Scientist: The target is an MSMEG_4193 family phosphomutase from Actinomycetota, possibly one domain of it: MTTVILIRHAHSIANEKGLLAGRSQGITLSKSGTRQAVELKKRLGNLKFGQIRISPLERCFATIEPWLIATAVSEDAVIVDQGFTEVDYGDWTGKKLMVLSLKKEWRIVQKTPSQMIFPNGEGLLEVQARAKKSLLESIKKAGNGLVLVVSHGDVIKSLIATALDLDLDKFQKIVIDPASISVLDYSKGNFRLLHLNDSTSNFEHLAKSKRSSKTQVGGGAGRK

The starting design is an 84-residue minibinder: ESYPIRLMKKFLIEFAKLITSEFRKRRPDEGDSIEASISISESDDSVDLVLRLRLPSGEVHRFRLRLESEDPDDSILRFTVEQD

What is the site like?

Colleague: The target offers a nonpolar patch around Pro56, Leu57, Phe61, Leu68 and Ile69, with charged Arg23, Glu58, Glu65 and Glu75 alongside. The binder meets it with helix 1 and strands 3 and 4. All structures and outcomes here are computed predictions, with no binding measured.

Scientist: Explain what the first step, K10V/E14Y, does to binding.

Colleague: It impairs predicted binding, so the start remains the incumbent, our best so far. In helix 1, Lys10 hydrogen-bonds to the target's backbone at Glu75 and Val78, and Glu14 to target Gln82. Valine cannot make lysine's side-chain bonds, but the variant has no reliable placement, and neither replacement is isolated.

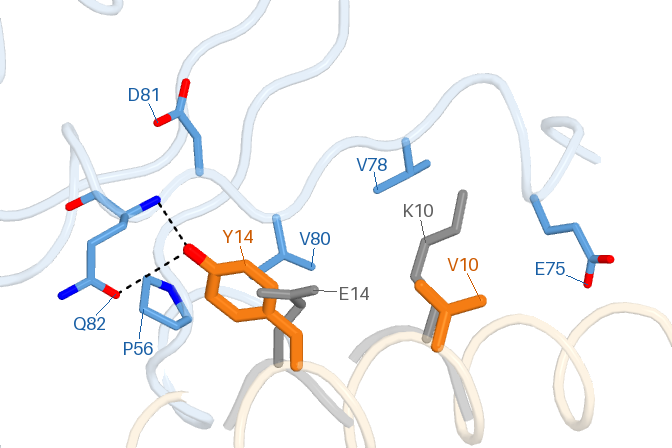
K10V/E14Y near target Glu75, Val78 and Gln82, with old side chains gray, new ones orange and target residues blue. Dashes in these pictures mark polar contacts in a single prediction; only those that persist from model to model count as bonds in the text.

Scientist: Does V81K disrupt association with the target?

Colleague: Yes, modelled association is disrupted. Val81, on strand 4, rests against target Gln25. A long, charged lysine may suit that spot poorly, though the variant's position is too uncertain to tell.

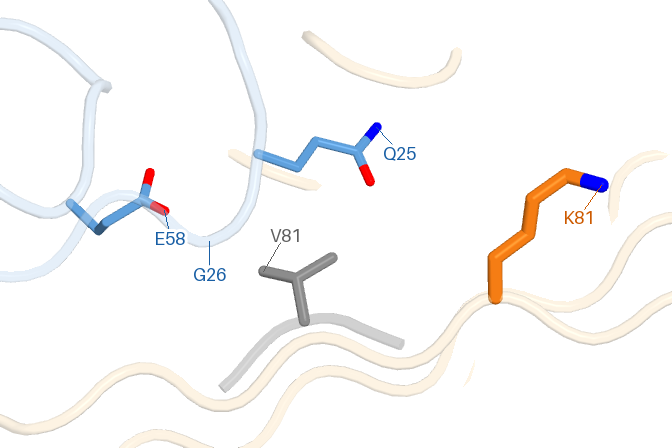
V81K, overlaid on the earlier pose, near target Gln25, Gly26 and Glu58.

Scientist: Your verdict on L18F: a help, a hindrance, or neither?

Colleague: A large predicted help, and the new incumbent. Leu18, in helix 1, only grazes the target, whereas phenylalanine settles against its Pro56, Leu57 and Gln82. The larger ring probably fills space that leucine leaves open, outweighing a few contacts lost along the helix.

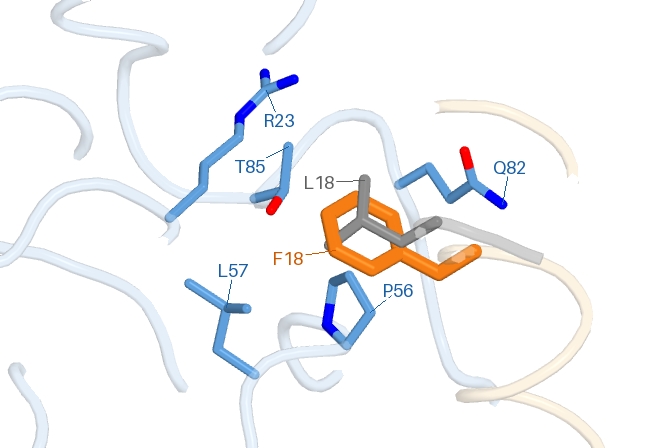
L18F beside target Pro56, Leu57 and Gln82.

Scientist: Explain what R6P/F11Q does.

Colleague: It severely impairs predicted binding, leaving no trustworthy pose. In helix 1, Arg6 forms a salt bridge with target Glu75, and Phe11 lies against target Ile54, Pro56, Glu58 and Phe61. Proline may distort the helix, and glutamine gives up an aromatic surface; either could be responsible.

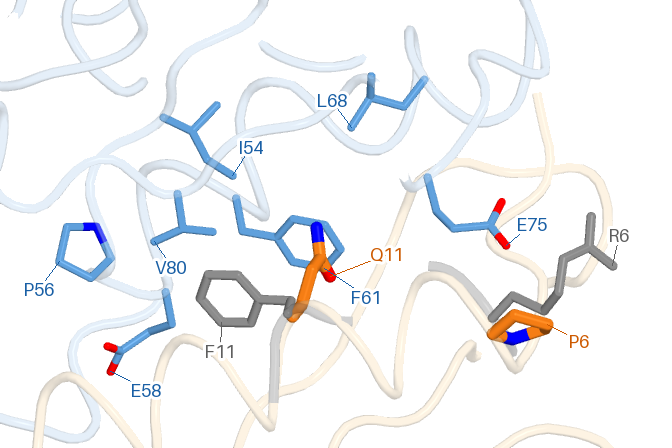
R6P/F11Q, overlaid on the earlier pose, near target Pro56, Phe61 and Glu75.

Scientist: Does E22Y/L67H disrupt association?

Colleague: Yes, greatly, and no dependable complex is predicted. Glu22 in helix 1 pairs with target Arg23, while Leu67 on strand 3 touches target Phe61. This step removes the pairing charge and makes a nonpolar contact more polar, so the blame cannot be divided.

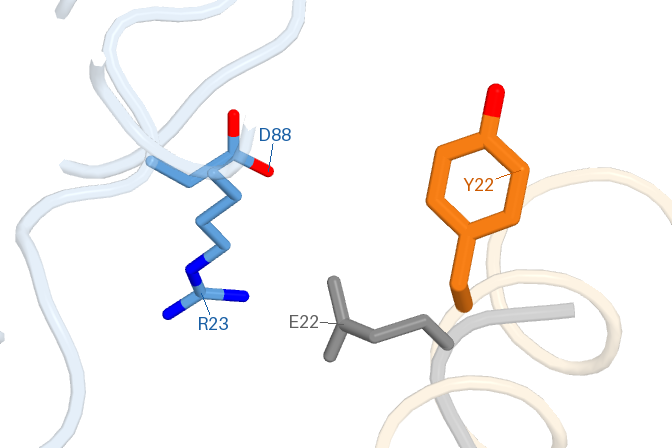
E22Y, overlaid on the earlier pose, near target Arg23 and Asp88.

Scientist: Is E14K/F15D a help, a hindrance, or neither?

Colleague: A major hindrance in the prediction, with the binder's placement unresolved. In helix 1, Glu14 touches target Val80, and Phe15 covers target Pro56 and Leu57. Burying aspartate there would likely be costly, and the charge reversal at 14 may contribute.

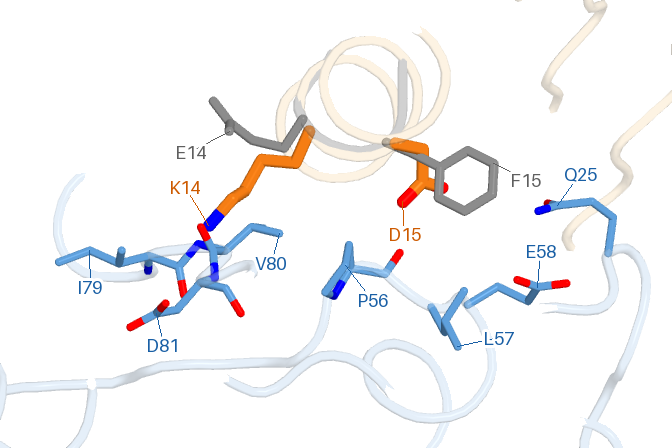
E14K/F15D, overlaid on the earlier pose, near target Pro56, Leu57 and Val80.

Scientist: What does F79I do to binding?

Colleague: It impairs computed binding. Isoleucine keeps this strand 4 position against target Glu58 and adds target Ala62, so the contacts don't explain the decline. Perhaps a flat ring fits better than a branched chain.

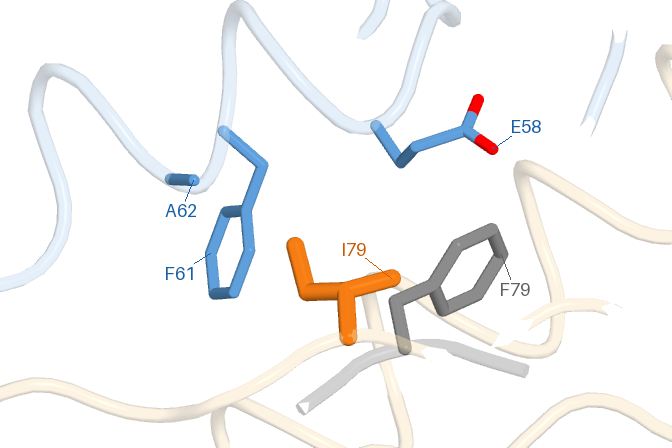
F79I beside target Glu58, Phe61 and Ala62.

Scientist: Does P4D/S75K disrupt association?

Colleague: Yes, predicted association suffers badly, and no pose is convincing. Pro4 in helix 1 sits against target Ile69, and Ser75 on strand 4 against target Pro66. Both replacements bring charge to nonpolar partners, a plausible cause.

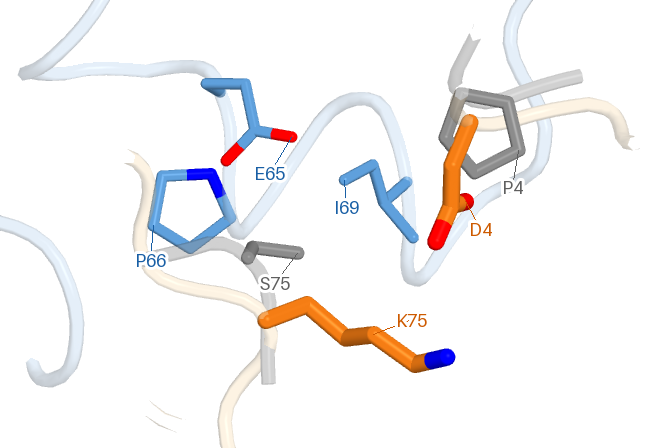
P4D/S75K near target Glu65, Pro66 and Ile69.

Scientist: What is your verdict on F15Y/F18Q?

Colleague: A predicted hindrance. Both helix 1 phenylalanines contact target Pro56 and Leu57. Afterwards, Tyr15 keeps only Leu57, while Gln18 keeps Pro56 and hydrogen-bonds to target Thr85. That bond apparently cannot repay the lost packing.

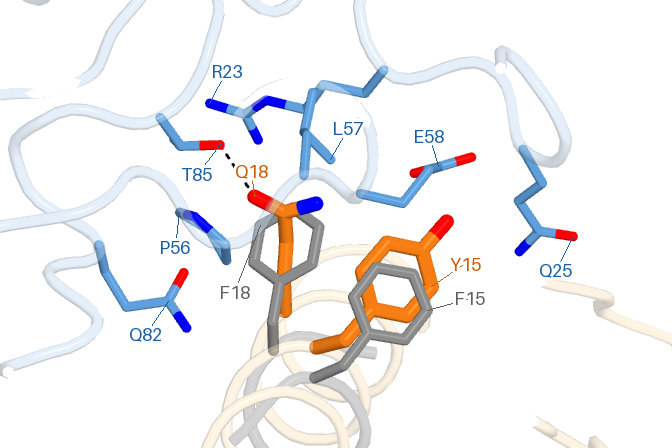
F15Y/F18Q near target Pro56, Leu57 and Thr85.

Scientist: Explain what F15Y does alone.

Colleague: It enhances predicted binding and joins the incumbent. Tyrosine covers target Pro56 and Leu57 as phenylalanine does, so the contacts leave the gain unexplained, though its hydroxyl may suit nearby target Glu58. This also points to F18Q as the previous step's liability.

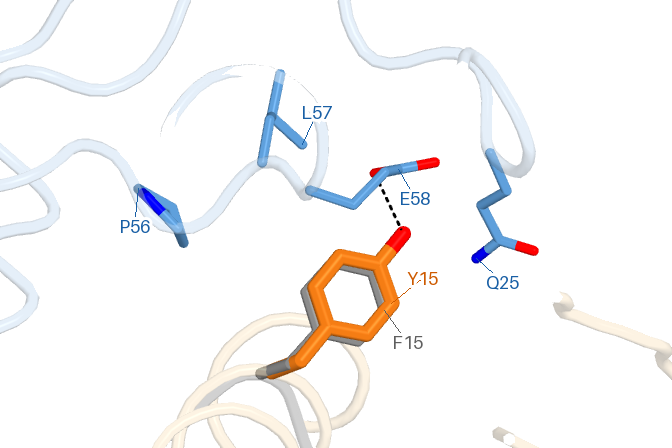
F15Y beside target Pro56, Leu57 and Glu58.

Scientist: Does F18D/L77V disrupt association?

Colleague: Yes, sharply, with no credible arrangement predicted. Binder Phe18 lies against target Arg23, Pro56 and Leu57, and Leu77, on strand 4, against target Phe61 and Glu65. Trading the ring for a small charged group is the likelier problem, although the shorter valine could matter too.

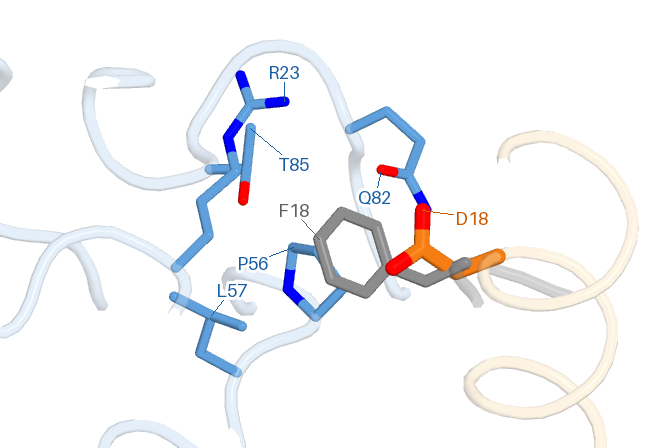
F18D near target Arg23, Pro56 and Leu57.

Scientist: Is I76Y/F79K a help, a hindrance, or neither?

Colleague: A hindrance to modelled binding. On strand 4, Ile76 only brushes target Thr34, and tyrosine reaches target Lys31. But Lys79 nearly loses target Glu58, and binder Ser75 and Leu77 come off target Pro66 and Phe61. The strand seems to sit less snugly.

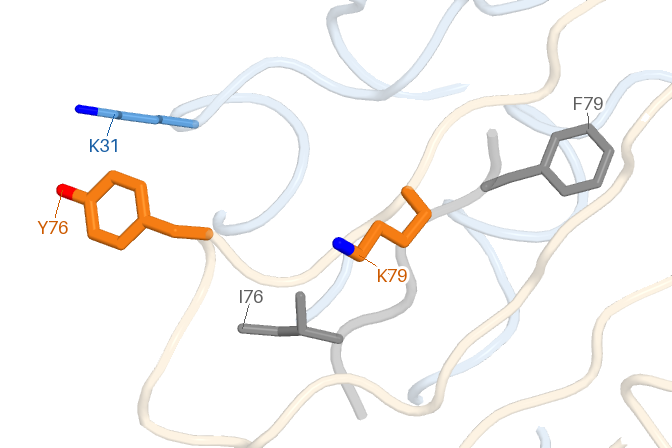
I76Y/F79K near target Lys31, with the old binder overlaid on the new pose.

Scientist: Explain the effect of F63Y.

Colleague: It enhances computed binding and is carried forward. Either ring, on strand 3, merely skims target Gln25, so the benefit may be indirect. Binder Tyr3, Tyr15 and Asp74 gain contacts with target Ser74, Glu58 and Val38, respectively, while binder Pro4 and Tyr15 leave target Ile69 and Leu57.

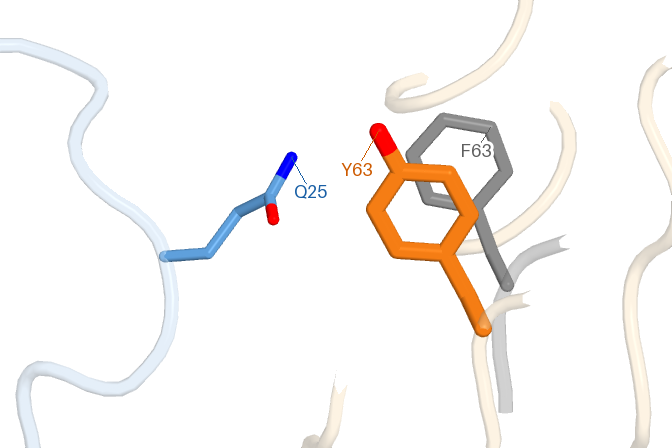
F63Y near target Gln25.

Scientist: Does F18L/S75G disrupt association?

Colleague: Yes, predicted association is far weaker. Leu18 keeps target Pro56 and touches Thr85, but gives up Arg23 and Leu57. Gly75 loses serine's packing against target Pro66 and Ile69, and binder Tyr15 loses a hydrogen bond to target Glu58. The earlier L18F result suggests that the missing ring matters, though this pair doesn't isolate it.

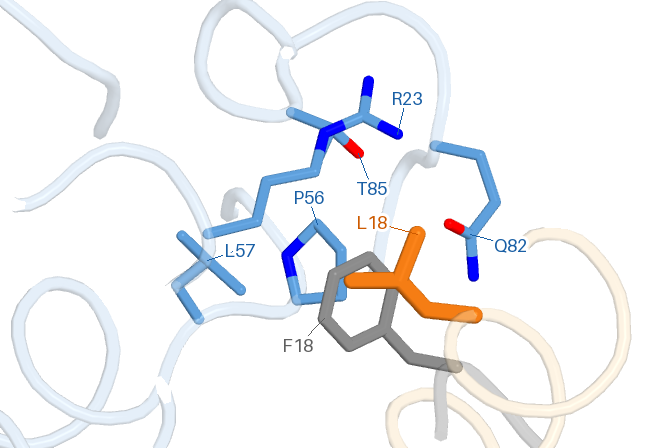
F18L near target Arg23, Pro56, Leu57 and Thr85.

Scientist: Your verdict on E22R?

Colleague: A large predicted hindrance. Binder Glu22 forms a salt bridge with target Arg23; arginine still touches that residue but sets positive against positive. Binder Tyr15 also loses its bond to target Glu58. Although the target's Asp88 is near, Arg23 appears to decide which charge belongs here.

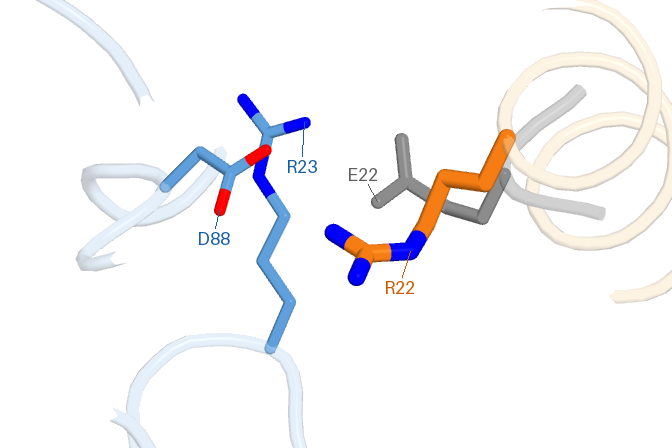
E22R near target Arg23 and Asp88.

Scientist: Explain what R6K does to binding.

Colleague: It leaves predicted binding about the same, and the incumbent keeps Arg6. Lysine still leans on target Glu75 from helix 1 but without the salt bridge, suggesting that this particular bridge adds little.

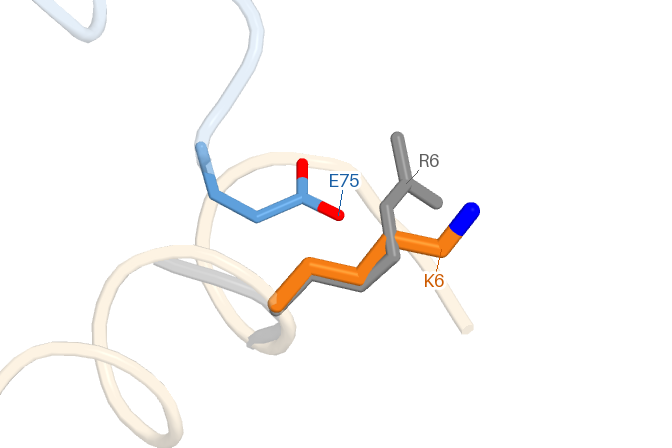
R6K beside target Glu75.

Scientist: Does S75G/L77S disrupt association?

Colleague: No, modelled association is promoted, and both replacements stay. On strand 4, Ser77 gives up leucine's packing against target Phe61, Glu65 and Ile69, but keeps the backbone hydrogen bond to Glu65 and adds one from its side chain. Gly75 makes little contact, while binder Pro4 regains target Ile69. The added bond may explain the gain, but neither replacement is tested alone.

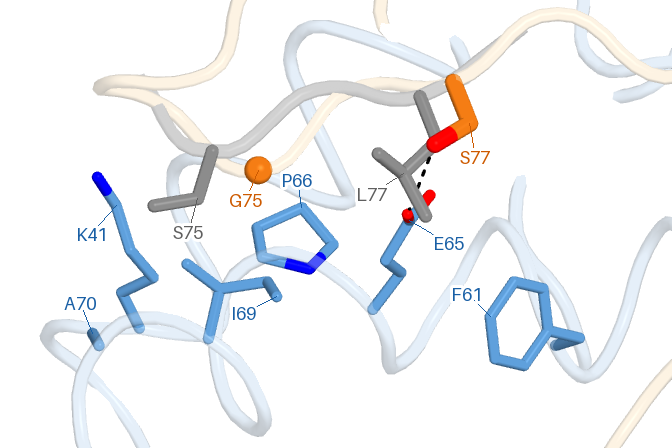
S75G/L77S near target Phe61, Glu65, Pro66 and Ile69.

Scientist: Which design is best overall?

Colleague: The one carrying F15Y/L18F/F63Y/S75G/L77S, predicted to bind far better than the start: ESYPIRLMKKFLIEYAKFITSEFRKRRPDEGDSIEASISISESDDSVDLVLRLRLPSGEVHRYRLRLESEDPDDGISRFTVEQD

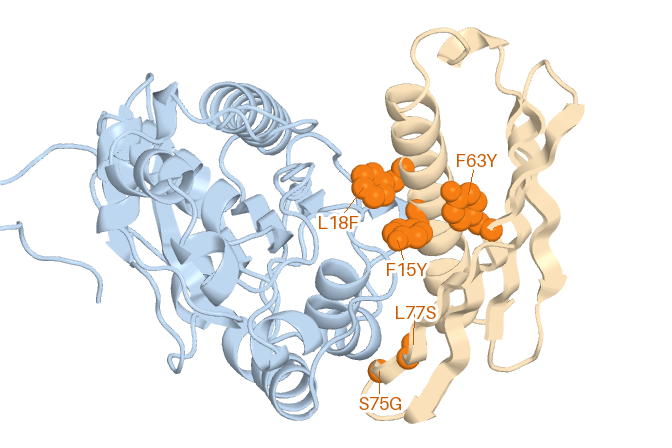
The final complex, target pale blue and binder pale orange, with side chains that differ from the start as orange spheres.

Scientist: What does this target want from a binder?

Colleague: The predictions favor aromatic side chains along binder helix 1: above all Phe18 over target Pro56 and Leu57, with Phe11 against target Phe61 and Tyr15 hydrogen-bonding to target Glu58. They also favor an acidic residue at 22, facing target Arg23. Binder Tyr3 and Lys10 bond to the target's backbone and Leu7 covers its nonpolar patch, though none is tested alone. Position 6 accepts arginine or lysine.

On the binder's strands, they favor Tyr63, Phe79 and Val81, plus Gly75 paired with a Ser77 that bonds to target Glu65. They disfavor a smaller or polar residue at 18 and positive charge at 22 or 81. Judging only from paired replacements, also avoid proline within the helix at 6 and new charges against the target's nonpolar patch.